# Design review: a minibinder against a PAC domain-containing protein

The target is a PAC domain-containing protein from the Bacteroidota/Chlorobiota group, and the sequence used may be a single domain of it. The site is a mostly helical surface that mixes hydrophobic and polar side chains and includes a short connecting loop.

Target sequence: MKIEISNGELVDKWTIVTIKLERIEDDAALENIRRESNLLTEGIQHLKVSNDLIGKLLEINIALWDVEDTLREMEGKQEFGEEFINTARSVYLLNDDRARIKKEINEQTNSLLVEEKSYKEYEVK

Starting 80-residue minibinder: NNNEDFDENMTDEEFVQQILKRREKRLSPRIVLRILTLSLLQRKVALGRPVSPEAYEALEEFMEEKGLEKKIEETFKKLQ

Folding the sequences together gives this model.
Amino acid sequence: MKIEISNGELVDKWTIVTIKLERIEDDAALENIRRESNLLTEGIQHLKVSNDLIGKLLEINIALWDVEDTLREMEGKQEFGEEFINTARSVYLLNDDRARIKKEINEQTNSLLVEEKSYKEYEVK
Amino acid sequence: NNNEDFDENMTDEEFVQQILKRREKRLSPRIVLRILTLSLLQRKVALGRPVSPEAYEALEEFMEEKGLEKKIEETFKKLQ
């Protein structure tokens, strides 16, 4: 079967896995995450993705992770005011940035697959 | 395309030093190490050097043994 994701998506998954390695404490989950990390690394090692783009994408995904944590805390406290709304709105802005960096990675690496999406779409990844 | 990362005339040490000088301060030292390790692995492949299936983990462990994580932390403090 041929590869069915873009190079940008591949790096994106690597950054998410990398955050999980830093933050998840469950040993059984960590074993699976390490295995996924190794597979993603094997796919990326043949690309020529600049360190700068990897770093930018990782910063965006860290911010998305932190926003999710903040929203969960507000949900637990039943705080649905202006701060909750502004925090939730940042998800859309961060996902637009995420899509732009993935597009830059696709262009930098001449990806066979590219995403043809509006950067204002709301997607669950 | 940022081809400087894969310049064959740059040593891995020179590459590491350039990244440390220009990189974003918002990433933790351990995260910086992981990204740097991935970039060094890509350089090995691009420059035709041998790579084993476990090379990412081995390179990361080697760099941690040489105290690179602490060196990254010290560099961040100096840039404050």

At the start, the binder's second helix lies against target W14, I44, I54 and L58. Its N-terminal loop meets the target's K48–S50 loop, and its first helix reaches target N51 and E59. All structures and binding effects here are model predictions, and experiments might show something different.

Each design modifies the incumbent, the best design so far, and is ranked against it. Residues belong to the binder unless marked as the target's.

## The second helix and the loop leading into it

I35M/L41A ranks far higher than the starting design and becomes the incumbent. Like isoleucine, M35 lies against target I54 and L58, but it exchanges target W14 for target N51. A41 only grazes target Q45, where leucine rested. Elsewhere, I31 gains target T18, and Y56 leaves target W14 and T41. Flexible, unbranched methionine may fit the hydrophobic patch more easily, though the two changes share the credit.

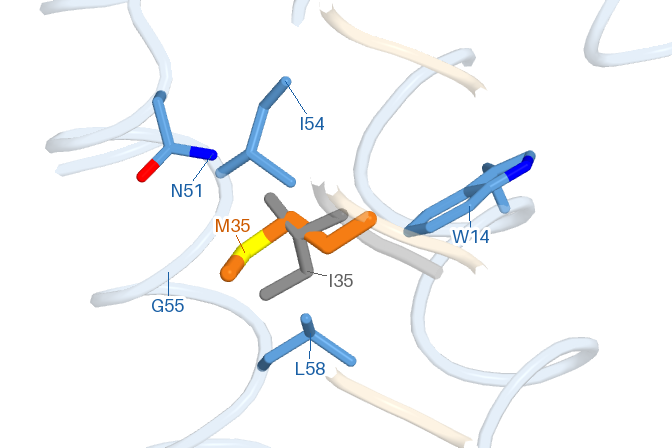
I35M, with the old side chain in gray, the new one in orange and target W14, N51, I54, G55 and L58 in blue. Dashes in these pictures mark polar contacts in a single prediction; the description keeps to bonds found in a majority of the models.

N2S/S28Q ranks lower. S28, in the loop before the second helix, hydrogen-bonds to target E22, whereas the longer glutamine hardly reaches it. Position 2 loses only a faint contact with target K48. The missing hydrogen bond is the likelier cost, despite a new salt bridge from R30 to target E22.

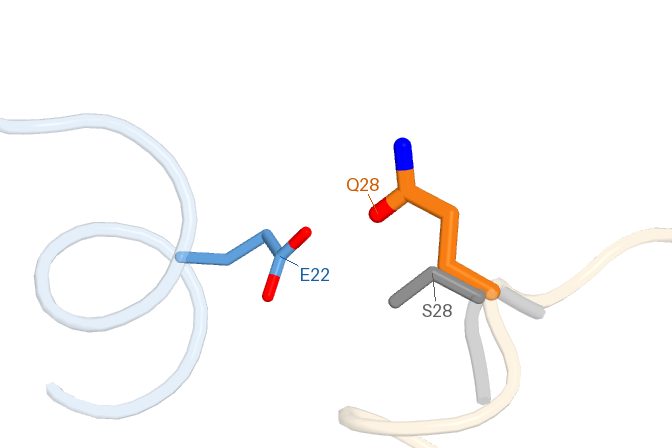
S28Q beside target E22.

With F6D/M35Y, the design ranks far lower. F6 lies against target K48 and V49, and the small, charged aspartate holds neither. Y35 keeps methionine's neighbors, adding target G55 and a hydrogen bond to the backbone of target N51. However, the binder shifts and D5 loses its own bond to that backbone. Either the lost ring at position 6 or the added bulk at 35 could be responsible.

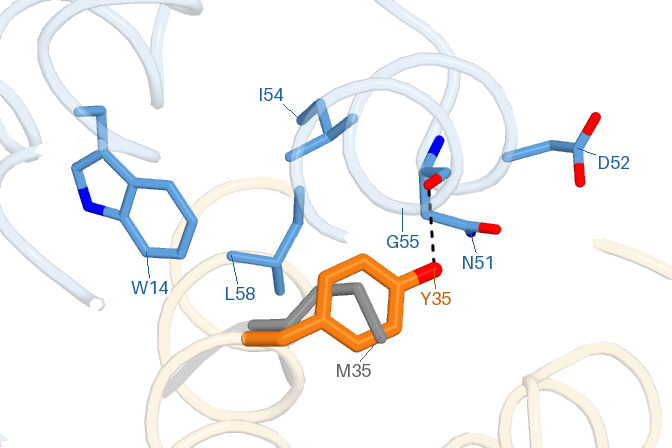
M35Y among target N51, I54, G55 and L58.

## The binder's loops and the central contact face

D5E/R22K ranks far lower. In the N-terminal loop, E5 retains aspartate's contact with target S50 and its bond to the backbone of target N51. In the first helix, K22 loses a marginal contact with target D52. F6 also slips off target V49, so the longer acid may disturb the loop, but the contacts do not fully explain such a drop.

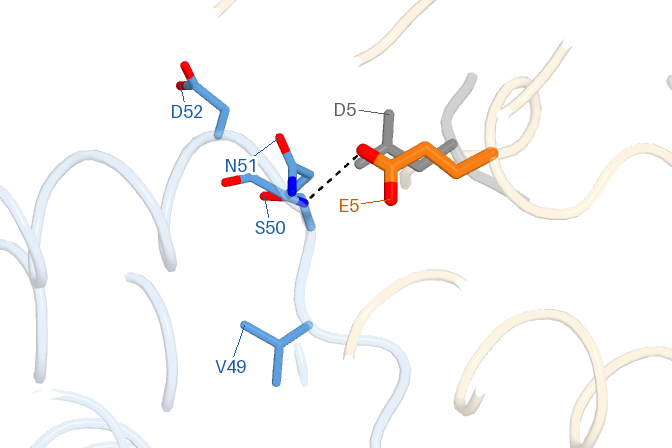
D5E beside target V49, S50, N51 and D52.

L27E/L38K also ranks far lower, and the binder can no longer be placed reliably. In the incumbent, L27 rests against target E59, while L38 sits among target W14, T41, I44 and I54. An acid beside another acid and a charge in a largely hydrophobic patch are both plausible liabilities.

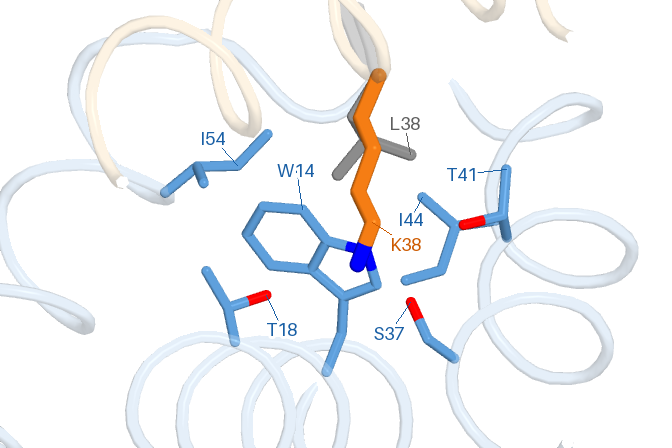
L38K laid onto the incumbent's pose, near target W14, T41, I44 and I54.

The F6I/V45A design ranks far lower. Isoleucine does not maintain the phenyl ring's contacts with target K48 and V49. Late in the second helix, A45 keeps target Q45 but loses target H46, and Q42 makes less contact with target I44 and V49. Both changes shrink nonpolar side chains, which probably loosens the fit around the target loop.

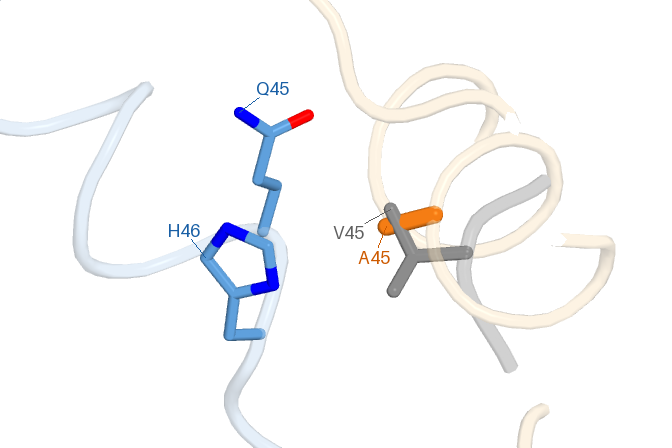
V45A beside target Q45 and H46.

F6Y/R34K ranks far lower as well. Y6 has no lasting contact with the target loop, and D5 loses its bond to the backbone of target N51. K34, in the second helix, keeps target W14 and T18 but loses target L21. The disengaged N-terminal loop is a plausible cause, though lysine may contribute.

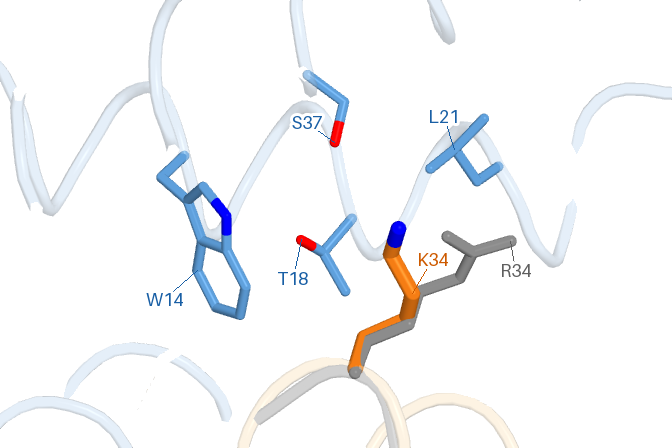
R34K near target W14, T18 and L21.

Combining R34K/Q42N gives a design that ranks lower. Here lysine keeps all of arginine's neighbors. Further along the helix, N42 preserves glutamine's hydrogen bond to the backbone of target V49 but no longer nestles against target I44 and V49. This suggests that glutamine's length matters as well as its amide.

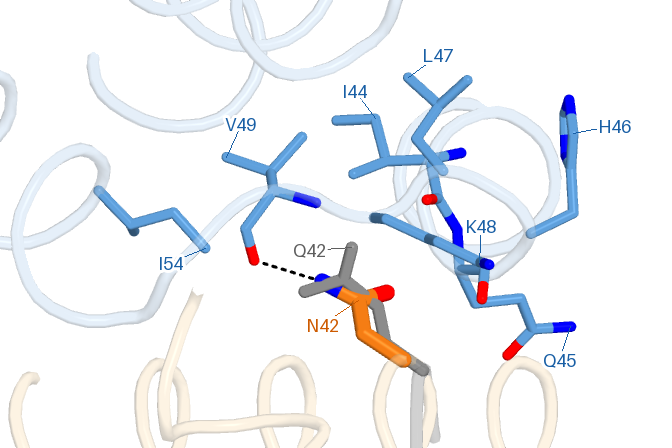
Q42N near target I44, Q45 and V49.

F15N/L27M ranks far lower. M27 adds target L58 to leucine's contact with target E59, and position 15 loses only a glancing contact with target N51. Yet the binder shifts, F6 leaves the target loop and D5 loses its hydrogen bond. F15, in the first helix, may support the binder's own fold, although these contacts cannot establish that.

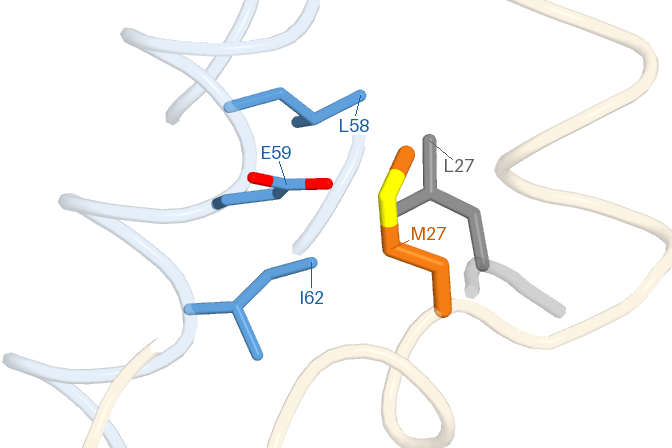
L27M beside target L58, E59 and I62.

With L27I/S39D, the design ranks far lower and has no dependable placement on the target. The incumbent's S39, in the second helix, hydrogen-bonds to target N51. Aspartate adds charge and cannot donate a hydrogen bond as serine can, while isoleucine changes the branching beside target E59. Either could upset the fit.

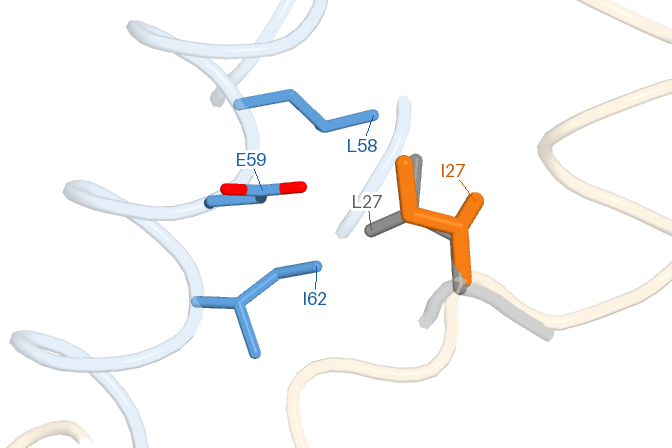
L27I near target L58, E59 and I62.

F6Y/A46F ranks about level with the incumbent and is not kept. This time Y6 stays against target K48 and bonds to the backbone of target V49. F46 spreads across target H46, L47 and K48, where alanine met only the last, but Q42 loses some contact. Tyrosine is therefore tolerable at position 6 in this pairing, perhaps because it remains engaged.

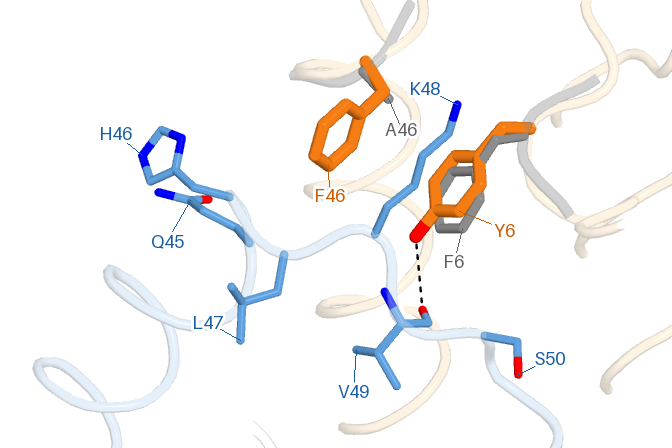
F6Y/A46F around target H46, L47, K48 and V49.

## The W14 patch and the flanking helices

R34Q/K78I ranks higher and becomes the incumbent. Q34 keeps target W14 and T18 while giving up target L21. In the fourth helix, I78 loses lysine's hydrogen bond to target N38 and only brushes target N38 and T41. Elsewhere, R23 gains hydrogen bonding to target N51. Removing positive charge may ease repulsion near the target's R34, but neither change is tested alone.

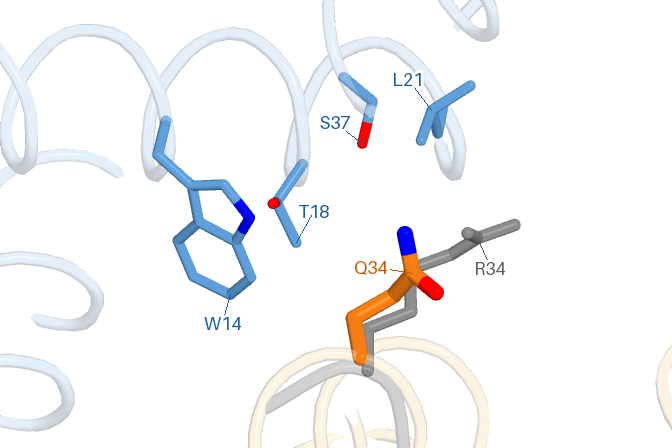
R34Q near target W14, T18, L21 and S37.

L38V/A41K leaves the ranking essentially unchanged, so the incumbent stays. V38 loses target T41 but retains target W14 and I44, and K41 reaches target Q45 more fully than alanine does. A smaller hydrophobic residue seems acceptable at position 38, at least alongside this lysine.

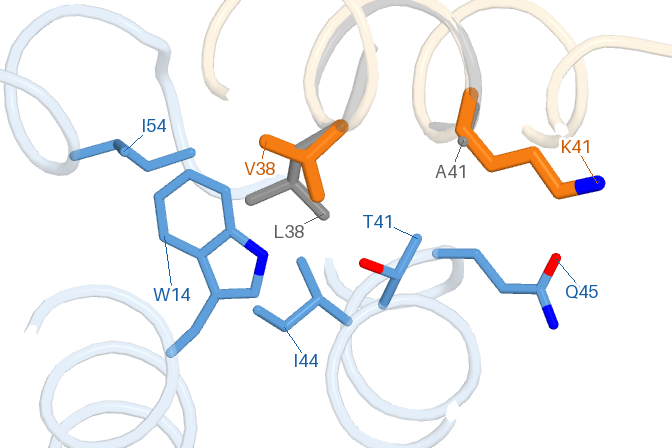
L38V/A41K beside target W14, T41, I44 and Q45.

I19E/E74S ranks lower. In the first helix, E19 keeps isoleucine's contact with target N51 and adds a hydrogen bond, while position 74 in the fourth helix loses a slight contact with target R34. Meanwhile N3, D5 and F6 each lose a hold on the target loop, which may outweigh the new bond.

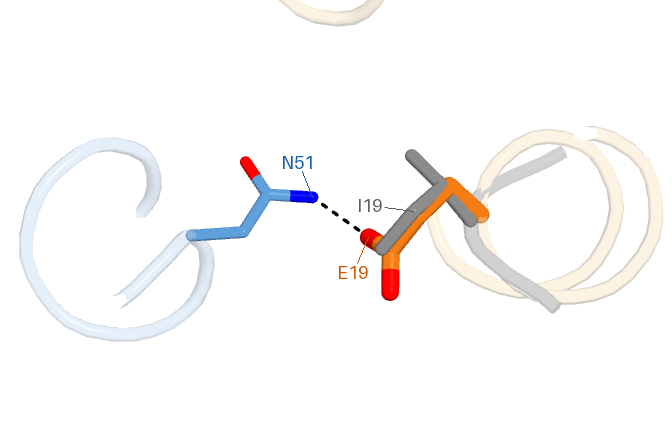
I19E beside target N51.

R30D/Q34N ranks about the same and is not carried forward. Early in the second helix, D30 drops arginine's faint contact with target E22. N34 still meets target W14 and T18, so either neutral amide appears to serve there.

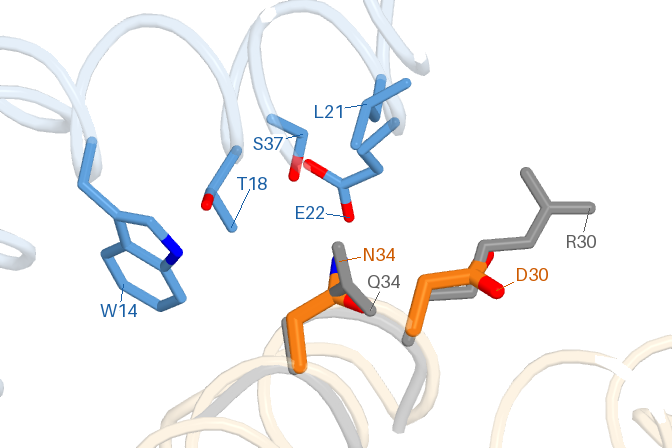
R30D/Q34N near target W14, T18, L21 and E22.

R30F/E74D likewise ranks level, leaving the incumbent in place. F30 settles against target L21 and E22, where arginine made little contact, and D74 loses glutamate's light touch on target R34. The added contact brings no evident predicted benefit in this pairing.

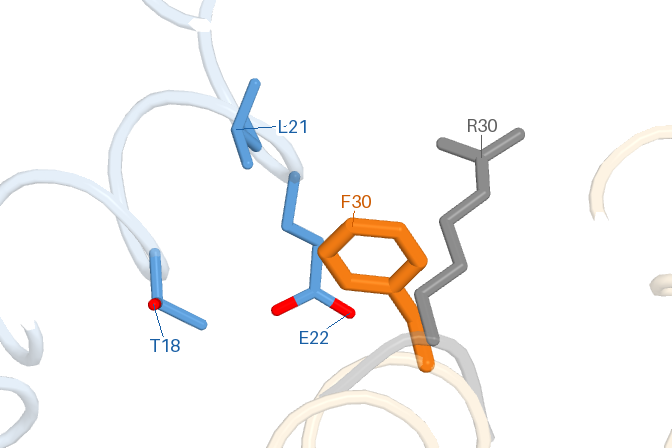
R30F beside target T18, L21 and E22.

## Where the second helix meets the target loop

The Q42H/I78V design ranks far lower. H42 keeps the bond to the backbone of target V49, adds one to that of target I44 and contacts target L47, K48 and V49. V78 rests on target T41, which isoleucine only skimmed. However, N3 loses its bond to the backbone of target K48, and F6 loses target V49. The ring may gain its contacts at the N-terminal loop's expense.

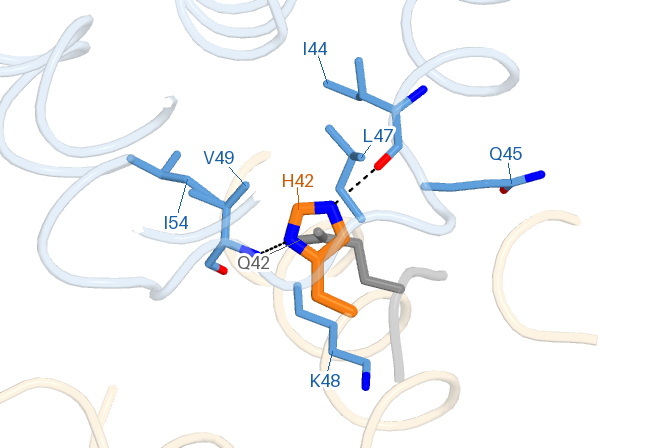
Q42H among target I44, Q45, L47, K48 and V49.

R30M/Q42F ranks lower. M30, like arginine, scarcely meets target E22. F42 contacts the target loop and target I54, but its side chain cannot hydrogen-bond to the backbone of target V49. N3 and F6 again lose contacts, consistent with a ring at position 42 crowding this region.

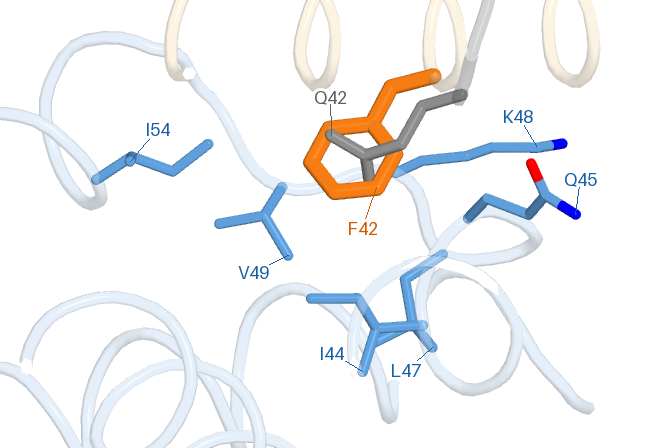
Q42F among target Q45, L47, K48, V49 and I54.

V45N/I78A ranks on a par with the incumbent and is not kept. N45 trades valine's contacts with target Q45 and H46 for a bond to the backbone of target Q45. A78 loses isoleucine's slight contacts, and R23 moves from target N51 to a salt bridge with target D52. These exchanges may roughly cancel.

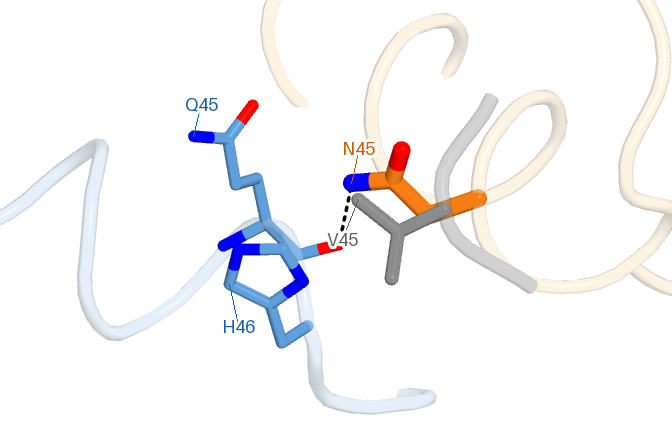
V45N beside target Q45 and H46.

## The interface as a whole

The best design overall carries R34Q/I35M/L41A/K78I. It ranks far higher than the start, and its interface is predicted with confidence.

Final sequence: NNNEDFDENMTDEEFVQQILKRREKRLSPRIVLQMLTLSLAQRKVALGRPVSPEAYEALEEFMEEKGLEKKIEETFKILQ

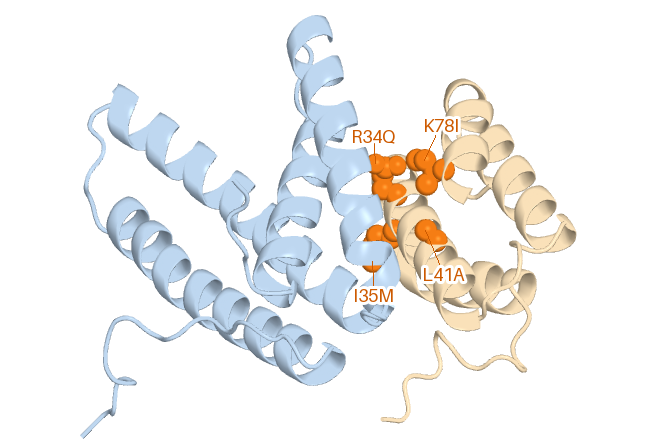
The final complex, with the target in pale blue, the binder in pale orange and the R34Q/I35M/L41A/K78I side chains as orange spheres.

Because changes come in pairs, preferences at single positions are inferences. The predictions favor a hydrophobic stripe of I31, M35 and leucine or valine at 38, covering target W14, I44, I54 and L58, with a neutral amide beside it at 34. Around that stripe they favor keeping S28 bonded to target E22, S39 bonded to target N51 and a nonpolar I19, while R23 and R26 pair with target E59. At the target loop, they favor an engaged aromatic ring at 6, with D5 and Q42 bonding to the target backbone. Positions 30, 41 and 78 appear more permissive.

The predictions disfavor designs that put charge at 38 or 39, a ring at 35 or 42, a shorter amide at 42 or a small polar residue in place of F15. Above all, they favor keeping the binder's N-terminal loop seated on target K48–N51, since extra contacts elsewhere repeatedly fail to make up for loosening it.